Researcher: The target is a response regulator transcription factor from Microbacterium, and the sequence may be one domain of it. Response regulators typically relay signals through phosphorylation of an aspartate. The binder is an antibody Fv, numbered sequentially along each chain.
Target sequence: MGASSPMIAVVIDDDAAERSSVIEVLARAGLAVHSVSPATAVESVRRYSPVVTVLSIDIPDIPDTDGFEIARRIRAESATYLVVLSTRSAQSDVILGYQSGADCYMTKPLRPLELRARVEAMLRRARRS
Starting design: VH: QVQLQESGPGLVAPSQSLSITCTVSGFSLTSYGVNWVRQPPGKGLEWLGMIYYDGDTRYNSALKSRLSISKDNSKSQVFLKMNSLHTDDTARYYCARGNKMALAYWGQGTTVTVSS VL: DIVLTQSPASLSASVGETVTITCRASGNIVDTLAWYQQKQGKSPQLLVYYASKLADGVPSRFSGSGSGTQYSLKINSLQPDDFGSYYCQHYLRGPFTFGGGTKLEIK

Predicted starting complex, target first:
């Protein structure tokens, strides 16, 4: 049978070095990765229907909104496995992240092996369904 | 500096449609969303809806079937349309811009009277 | 939809007093709450966002507090300029509804 398309991941992260690390982790997990800007994040998730979305909420280039609102908009229309990356480690920020729809809240600096382990665990659970 | 200004018809007959334009300056509609809020005489504030920087919209659940919000980024204009007007739609209509979702900047509002 | 219930609907107080206005949400809004002041004949003005953060230029005698479903606006040492209406609004997820308002009358 012809090769099926790989499952898709979307990455929203405006730090170039961090973004590259996230892309590498997701690609090594076998996902086709689309890196998109904060301005197109919601549209891209709608378009690509990713199984995994990694969102850095420390995105400064749209002053009217914050990353938590982007997370809420994504969750309102997608069941994607949503990983939030954040420099914010206060308990109230972590709670807001989960209440905004995150499945996983990871504080920065990024730990690539931890991200990979969490994504691969999610993919194993998705295959069982 | 940030400014928003509403322009509407003033008086409209029942069953007709309302169109209000919010003209903005001091910011880009590609960076900020705009909210619509109305206030009937002597009553409280009622959120009508909003359009996000990327063009997505949200609407008041009770009014959703009658509301449409759109924008023209290049003209710095946001449009509110409401169909099938009733006298209960008589209100002062505001547009407002968020700052981290809270409405930090408001227009002066425009009064719309729905009457025969 | 999340419903916000403000209380009291109206209150009267003297200059120099401290008053508290409450806003109860029908579900946890995780501090995504703003307070507005509206003086008669004027547009609303933002006082507080994220439940407790003062907007620029707002006097420190205003303070917001609360969490979960229960939020309050406190006005210390009331001034004659503080009379008017006060509204809470949430912005966790749409629709971004307002509370019913509280009218503050100064004696």
């Amino acid at each position: 049978m012809g090769a099926s398309s790989p499952m898709i991941a979307v990455v929203i992260d405006d730090d170039a070095a961090e973004r590259s690390s996230v892309i590498e982790v997701l690609a090594r997990a076998g996902l086709a990765v689309h890196s998109v800007s904060p301005a197109t994040a919601v549209e891209s998730v709608r378009r690509y229907s990713p199984v995994v979305t990694v969102l850095s909420i420390d995105i400064p280039d749209i002053p009217d909104t914050d990353g938590f609102e982007i997370a809420r908009r994504i969750r309102a229309e997608s069941a994607t496995y949503l990983v939030v990356l954040s420099t914010r480690s206060a308990q109230s920020d972590v709670i807001l992240g989960y209440q905004s729809g995150a499945d996983c809240y990871m504080t920065k600096p990024l730990r690539p092996l931890e991200l990979r382990a969490r994504v691969e665990a999610m993919l194993r659970r998705a295959r069982r369904s | 500096q940030v400014q928003l200004q509403e322009s509407g018809p003033g008086l409209v007959a029942p069953s007709q449609s309302l169109s209000i334009t919010c003209t903005v300056s001091g910011f880009s509609l590609t960076s900020y969303g705009v909210n619509w809020v109305r206030q009937p005489p002597g009553k409280g504030l009622e959120w009508l809806g909003m359009i996000y920087y990327d063009g997505d919209t949200r609407y008041n659940s009770a009014l959703k079937s009658r509301l449409s919000i759109s924008k023209d980024n290049s003209k710095s204009q946001v449009f509110l349309k409401m169909n099938s007007l009733h006298t209960d739609d008589t209100a002062r209509y505001y547009c407002a811009r968020g700052n981290k979702m809270a409405l930090a900047y408001w227009g002066q509002g425009t009064t719309v009277t729905v009457s025969s | 939809d999340i419903v916000l219930t403000q209380s009291p609907a109206s209150l009267s107080a003297s200059v120099g007093e401290t008053v508290t206005i409450t806003c109860r949400a029908s579900g946890n809004i995780v501090d995504t709450l703003a307070w507005y002041q509206q003086k008669q004949g004027k547009s609303p003005q933002l006082l507080v966002y994220y439940a407790s953060k003062l907007a620029d230029g707002v006097p420190s005698r205003f303070s917001g507090s609360g969490s979960g479903t229960q939020y309050s606006l406190k006005i210390n040492s009331l001034q004659p300029d503080d009379f008017g209406s006060y509204y809470c609004q949430h912005y966790l997820r749409g629709p971004f509804t307002f509370g019913g308002g509280t009218k503050l009358e100064i004696k």
How does the starting design sit?

Modeller: Mostly through its heavy chain. In CDR-H1, Tyr32 rests on target Pro63 and Asp64, and Gly33 offers a backbone hydrogen bond to Asp64. In CDR-H2, Tyr52 meets target Glu69 and Arg73, Tyr53 covers the loop residues Ala39, Ile62 and Thr65, and Asp54 and Asp56 form salt bridges to target arginines. In CDR-H3, Lys100 and Met101 pair with Asp64 backbone to backbone. The light chain adds Val30, Tyr50 and Leu92 near target Leu96, Gln99, Asp66 and Arg72. All of this, poses and outcomes alike, is computed from predicted structures scored at the interface; nothing is measured.

Researcher: Would swapping the baseline for the light-chain L92W mutant improve the predicted hit?

Modeller: Yes, a plain predicted improvement, so Trp92 joins the baseline. Leu92, in CDR-L3, makes only a backbone hydrogen bond to target Arg72. Trp92 keeps that bond and also covers Arg72, Leu96 and Gln99. The likely reason is size: a broad aromatic side chain buries more of this helical surface.

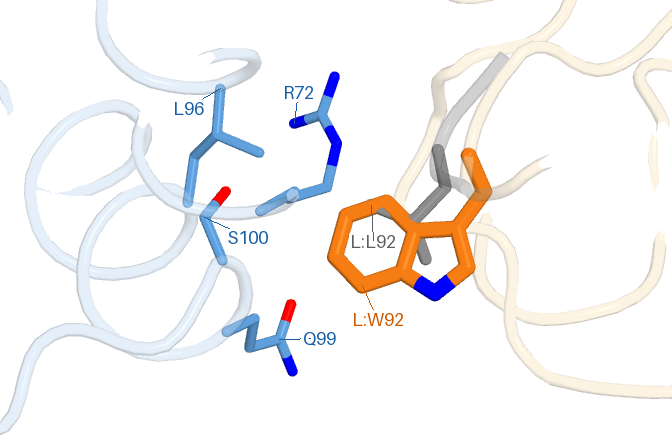
Light-chain L92W beside target Arg72, Leu96, Gln99 and Ser100, with the old side chain in gray, the new one in orange and the target residues in blue. In every panel, a dashed line is a polar contact in that particular model; the text counts only contacts that most of the models share.

Researcher: Is the predicted effect of heavy-chain Y32V on affinity positive, negative or null?

Modeller: Negative, by a large margin, so the baseline keeps Tyr32. That CDR-H1 tyrosine lies against target Pro63 and Asp64. With Val32 the model settles on no reliable pose, so its contacts can't be read. Valine is smaller and has no aromatic ring to lay against the proline, which may be what is missed.

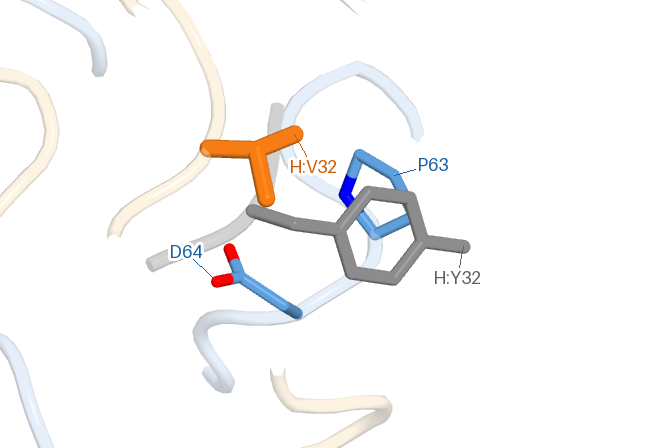
Heavy-chain Y32V, shown with target Pro63 and Asp64.

Researcher: How does the light-chain Y50F mutant bind compared with the baseline?

Modeller: It is predicted to bind about as the baseline does, and the baseline stays unchanged. Tyr50, in CDR-L2, touches Asp66 and Leu96 in the starting design, but has no steady target contact once Trp92 is present. Phe50 merely grazes target Leu96. Losing a hydroxyl that holds nothing firmly should cost little.

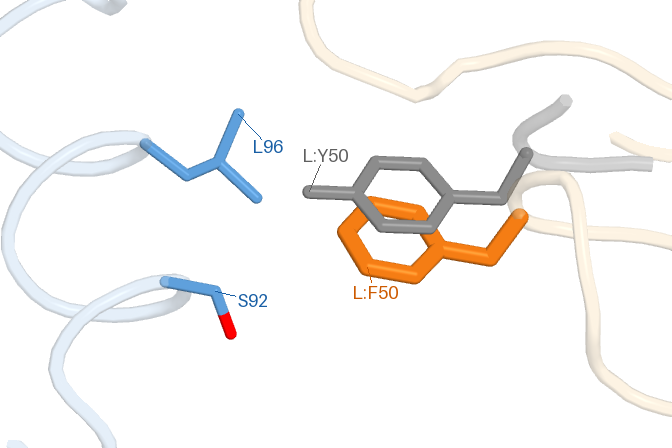
Light-chain Y50F, shown with target Ser92 and Leu96.

Researcher: Gain, loss or neutral for heavy-chain R58E?

Modeller: Neutral by prediction, and Arg58 stays. This CDR-H2 arginine sits near target Arg73, like charge facing like. Glu58 removes that clash but finds no steady contact of its own. Lys100 and Met101 of the heavy chain each gain a backbone hydrogen bond to target Asp64, yet the overall prediction doesn't move. Relieving a repulsion seems to bring little when no new contact replaces it.

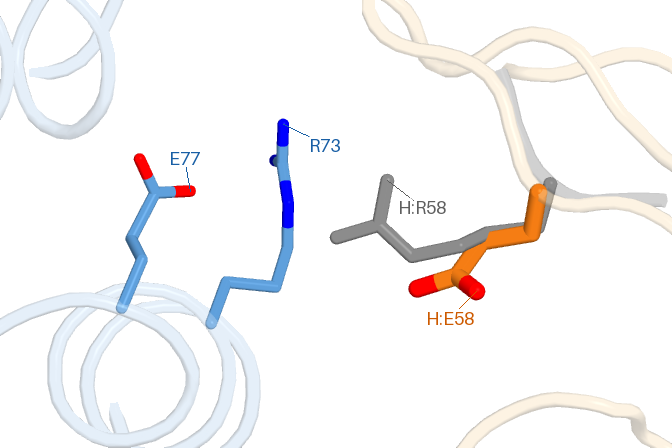
Heavy-chain R58E, shown with target Arg73 and Glu77.

Researcher: Back to light-chain position 92, now a tryptophan. Would the W92Y mutant improve the predicted hit?

Modeller: No, a large predicted setback, so Trp92 stays. Tyr92 keeps the backbone hydrogen bond to target Arg72 and the packing against it, and its side chain adds a hydrogen bond to the backbone of Gln99. What disappears is the packing on Leu96 and Gln99. The smaller ring probably covers too little of the surface, and the added polar contact doesn't make up for it.

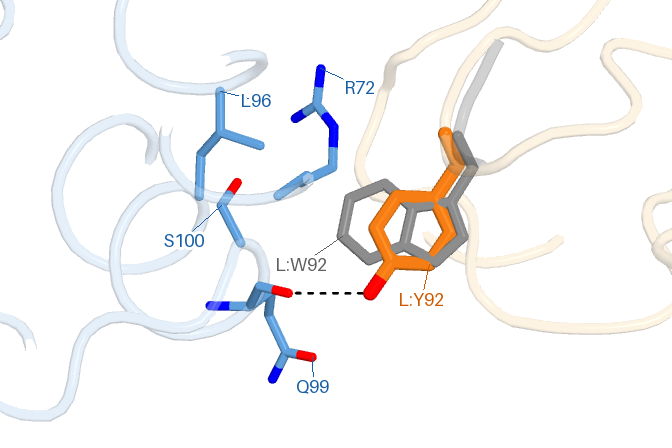
Light-chain W92Y, shown with target Arg72, Leu96, Gln99 and Ser100.

Researcher: And heavy-chain Y32K: is the predicted effect on affinity positive, negative or null?

Modeller: Negative, plainly though not drastically; Tyr32 stays. Lys32 still lies against target Asp64 but gives up Pro63. Neighbours partly compensate: Ser31 pairs with Asp64 through the backbone, Tyr52 reaches Thr65 and Tyr53 reaches Pro63. A positive charge near an aspartate sounds attractive, but it apparently doesn't replace the aromatic ring.

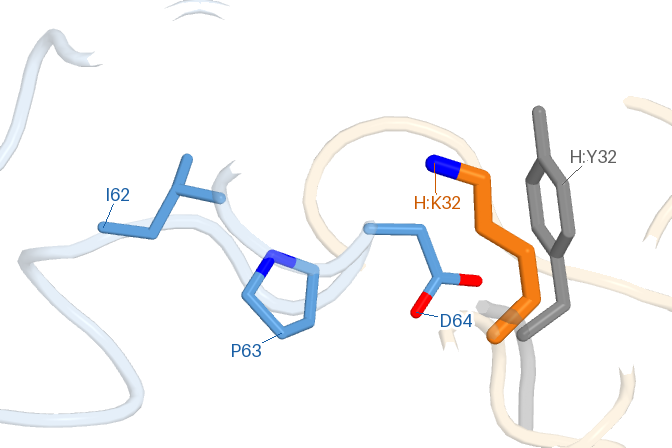
Heavy-chain Y32K, shown with target Ile62, Pro63 and Asp64.

Researcher: One position earlier, how does the heavy-chain S31R mutant bind compared with the baseline?

Modeller: More tightly, by a plain predicted margin, and Arg31 enters the baseline. Ser31, in CDR-H1, uses its side chain to hydrogen-bond to the backbone of target Asp61. Arg31 keeps a bond of that kind and also lies against Pro63. The longer side chain likely helps by touching more of the loop without giving up the polar contact.

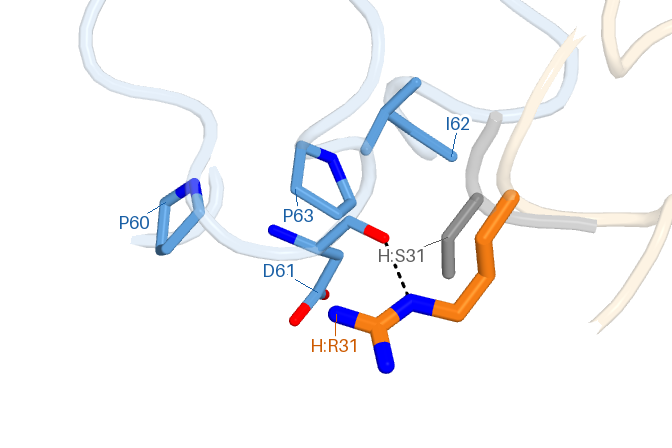
Heavy-chain S31R, shown with target Pro60, Asp61, Ile62 and Pro63.

Researcher: Gain, loss or neutral for light-chain F96M?

Modeller: A predicted loss, plain in size, so Phe96 stays. In CDR-L3, Phe96 only just reaches target Glu69, and Met96 has no steady target contact at all. So slight a change in contact doesn't really explain the drop. Phe96 may matter more for how the binder's own side chains fit together, but that is a guess.

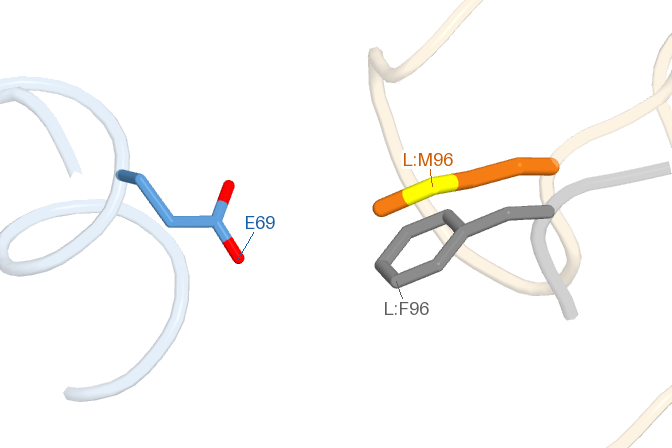
Light-chain F96M, shown with target Glu69.

Researcher: Would the heavy-chain Y32P mutant improve the predicted hit over the baseline?

Modeller: No, a large predicted setback; Tyr32 remains. Pro32 touches target Asp64 but not Pro63. Around it, Gly33 and Met101 lose their backbone bonds to Asp64, and Tyr53 loses Ile62. Arg97 gains a salt bridge to Asp64 and Met101 packs on Asp66, without rescuing the prediction. As with valine and lysine, the aromatic ring is gone, and proline's rigidity may also disturb the loop.

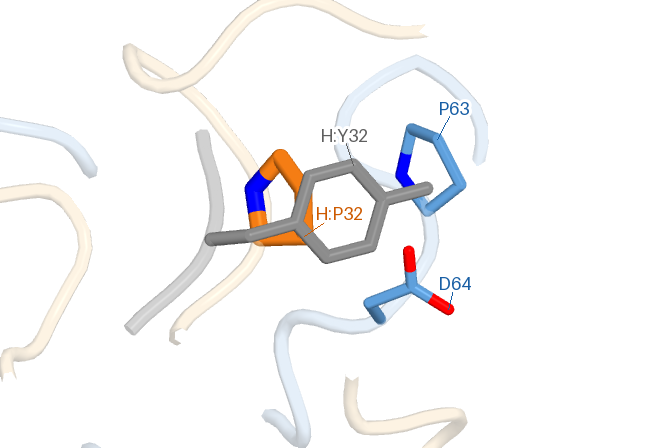
Heavy-chain Y32P, shown with target Pro63 and Asp64.

Researcher: Light-chain F96L: is the predicted effect on affinity positive, negative or null?

Modeller: Negative, to a plain degree, and Phe96 is kept. Leu96 loses the faint touch on target Glu69, while heavy-chain Asn99 gains a backbone hydrogen bond to Asp64. Again the contacts don't account for the result. Both replacements here are greasy but not aromatic, so the ring itself may be what counts.

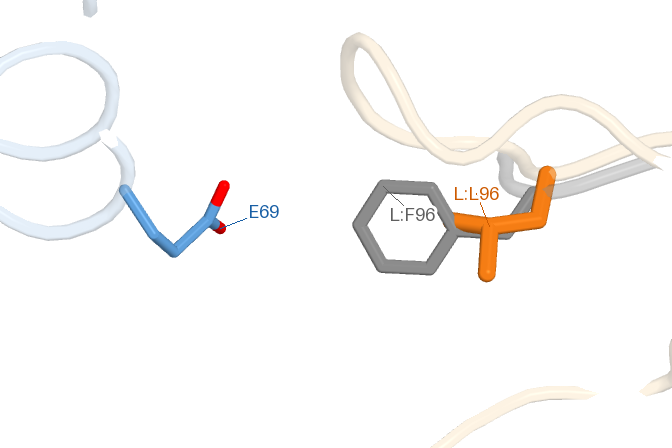
Light-chain F96L, shown with target Glu69.

Researcher: How does the heavy-chain R58A mutant bind compared with the baseline?

Modeller: More weakly, by a plain predicted margin, so Arg58 stays. Ala58 ends the like-charge approach to target Arg73 but makes no steady contact. Tyr53 gains packing on Thr65 and Lys100 a backbone bond to Asp64, while light-chain Val30 lets go of Leu96. The contacts give no clear reason, especially as glutamate at this position came out level, against an earlier baseline.

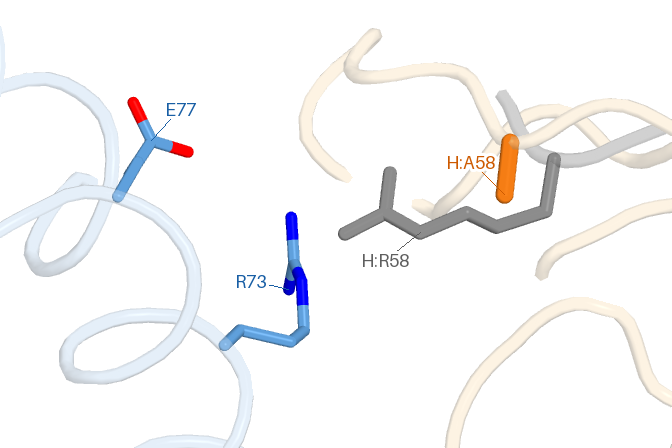
Heavy-chain R58A, shown with target Arg73 and Glu77.

Researcher: Gain, loss or neutral for heavy-chain K100S?

Modeller: A large predicted loss; Lys100 stays. In CDR-H3, Lys100 pairs with target Asp64 backbone to backbone, although its charge sits near target Arg88. Ser100 removes that like-charge approach but hardly reaches Asp64, and the backbone pairing goes. Tyr53 picks up Pro38, which isn't enough. The lost pairing is the likeliest cause.

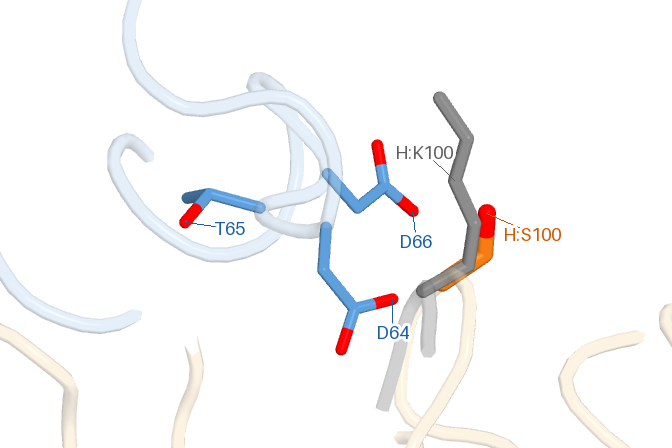
Heavy-chain K100S, shown with target Asp64, Thr65 and Asp66.

Researcher: Would the heavy-chain D54Q mutant improve the predicted hit?

Modeller: No, a large predicted setback, so Asp54 stays. This CDR-H2 aspartate forms a salt bridge with target Arg73. Gln54 leaves the model without a pose it can trust, so no new contacts can be read. Glutamine is polar but uncharged and can't form that salt bridge, which probably accounts for much of the drop.

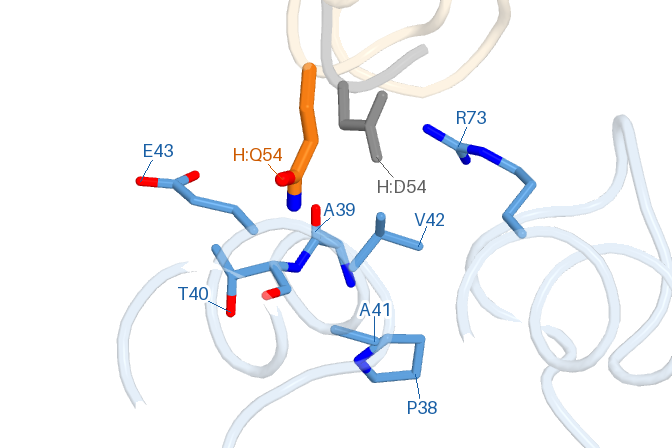
Heavy-chain D54Q, laid onto the earlier design's pose, with target Pro38, Ala39, Thr40, Ala41, Val42, Glu43 and Arg73.

Researcher: Is the predicted effect of heavy-chain G98R on affinity positive, negative or null?

Modeller: Positive, to a plain degree, and Arg98 joins the baseline. Gly98, in CDR-H3, scarcely meets target Asp64. Arg98 packs on Asp64, hydrogen-bonds to its backbone and forms a salt bridge with Glu69. There is a price: Lys100 and Met101 lose their backbone pairing with Asp64, and Tyr53 trades its bond to Pro38 for packing on Thr65. Met101 also gains Asp66. A positive side chain between two acidic residues plausibly outweighs those losses.

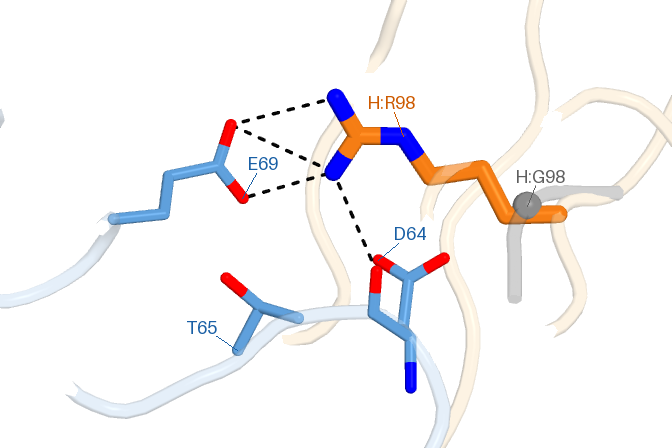
Heavy-chain G98R, shown with target Asp64, Thr65 and Glu69.

Researcher: Which design is the overall best, then?

Modeller: The one carrying light-chain L92W with heavy-chain S31R and G98R, predicted to be far better than the start.
Final design: VH: QVQLQESGPGLVAPSQSLSITCTVSGFSLTRYGVNWVRQPPGKGLEWLGMIYYDGDTRYNSALKSRLSISKDNSKSQVFLKMNSLHTDDTARYYCARRNKMALAYWGQGTTVTVSS VL: DIVLTQSPASLSASVGETVTITCRASGNIVDTLAWYQQKQGKSPQLLVYYASKLADGVPSRFSGSGSGTQYSLKINSLQPDDFGSYYCQHYWRGPFTFGGGTKLEIK

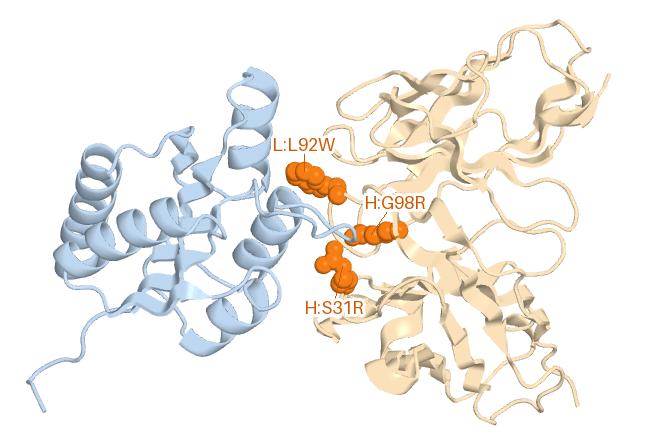
The whole final complex, with the target in pale blue, the binder in pale orange and the side chains that differ from the start as orange spheres.

Researcher: So what does this target want from a binder?

Modeller: The predictions favor a heavy chain that grips the loop from Asp61 to Asp66 and the helix carrying Glu69 and Arg73, with the light chain covering Arg72, Leu96 and Gln99.

Heavy-chain position 32 wants its tyrosine: valine, lysine and proline all fall short. Position 31 favors a long side chain that can still hydrogen-bond, though arginine is the only replacement seen there. Position 98 favors arginine, facing Asp64 and Glu69. Position 54 favors a negative charge opposite Arg73. Asp56 makes similar salt bridges but is never varied, so its worth is only inferred. Lys100 is best kept, although its backbone pairing is no longer seen once Arg98 is in place.

On the light chain, position 92 favors tryptophan over both leucine and tyrosine. Phe96 is best left alone, for reasons the contacts don't show. Tyr50 tolerates phenylalanine.

What to avoid is shrinking the aromatic side chains at heavy-chain 32 and light-chain 92, or neutralising Asp54. Nor is removing a like-charge contact a dependable route to improvement: at heavy-chain 58, glutamate merely holds level and alanine does worse. Whether any of these designs truly binds remains unknown.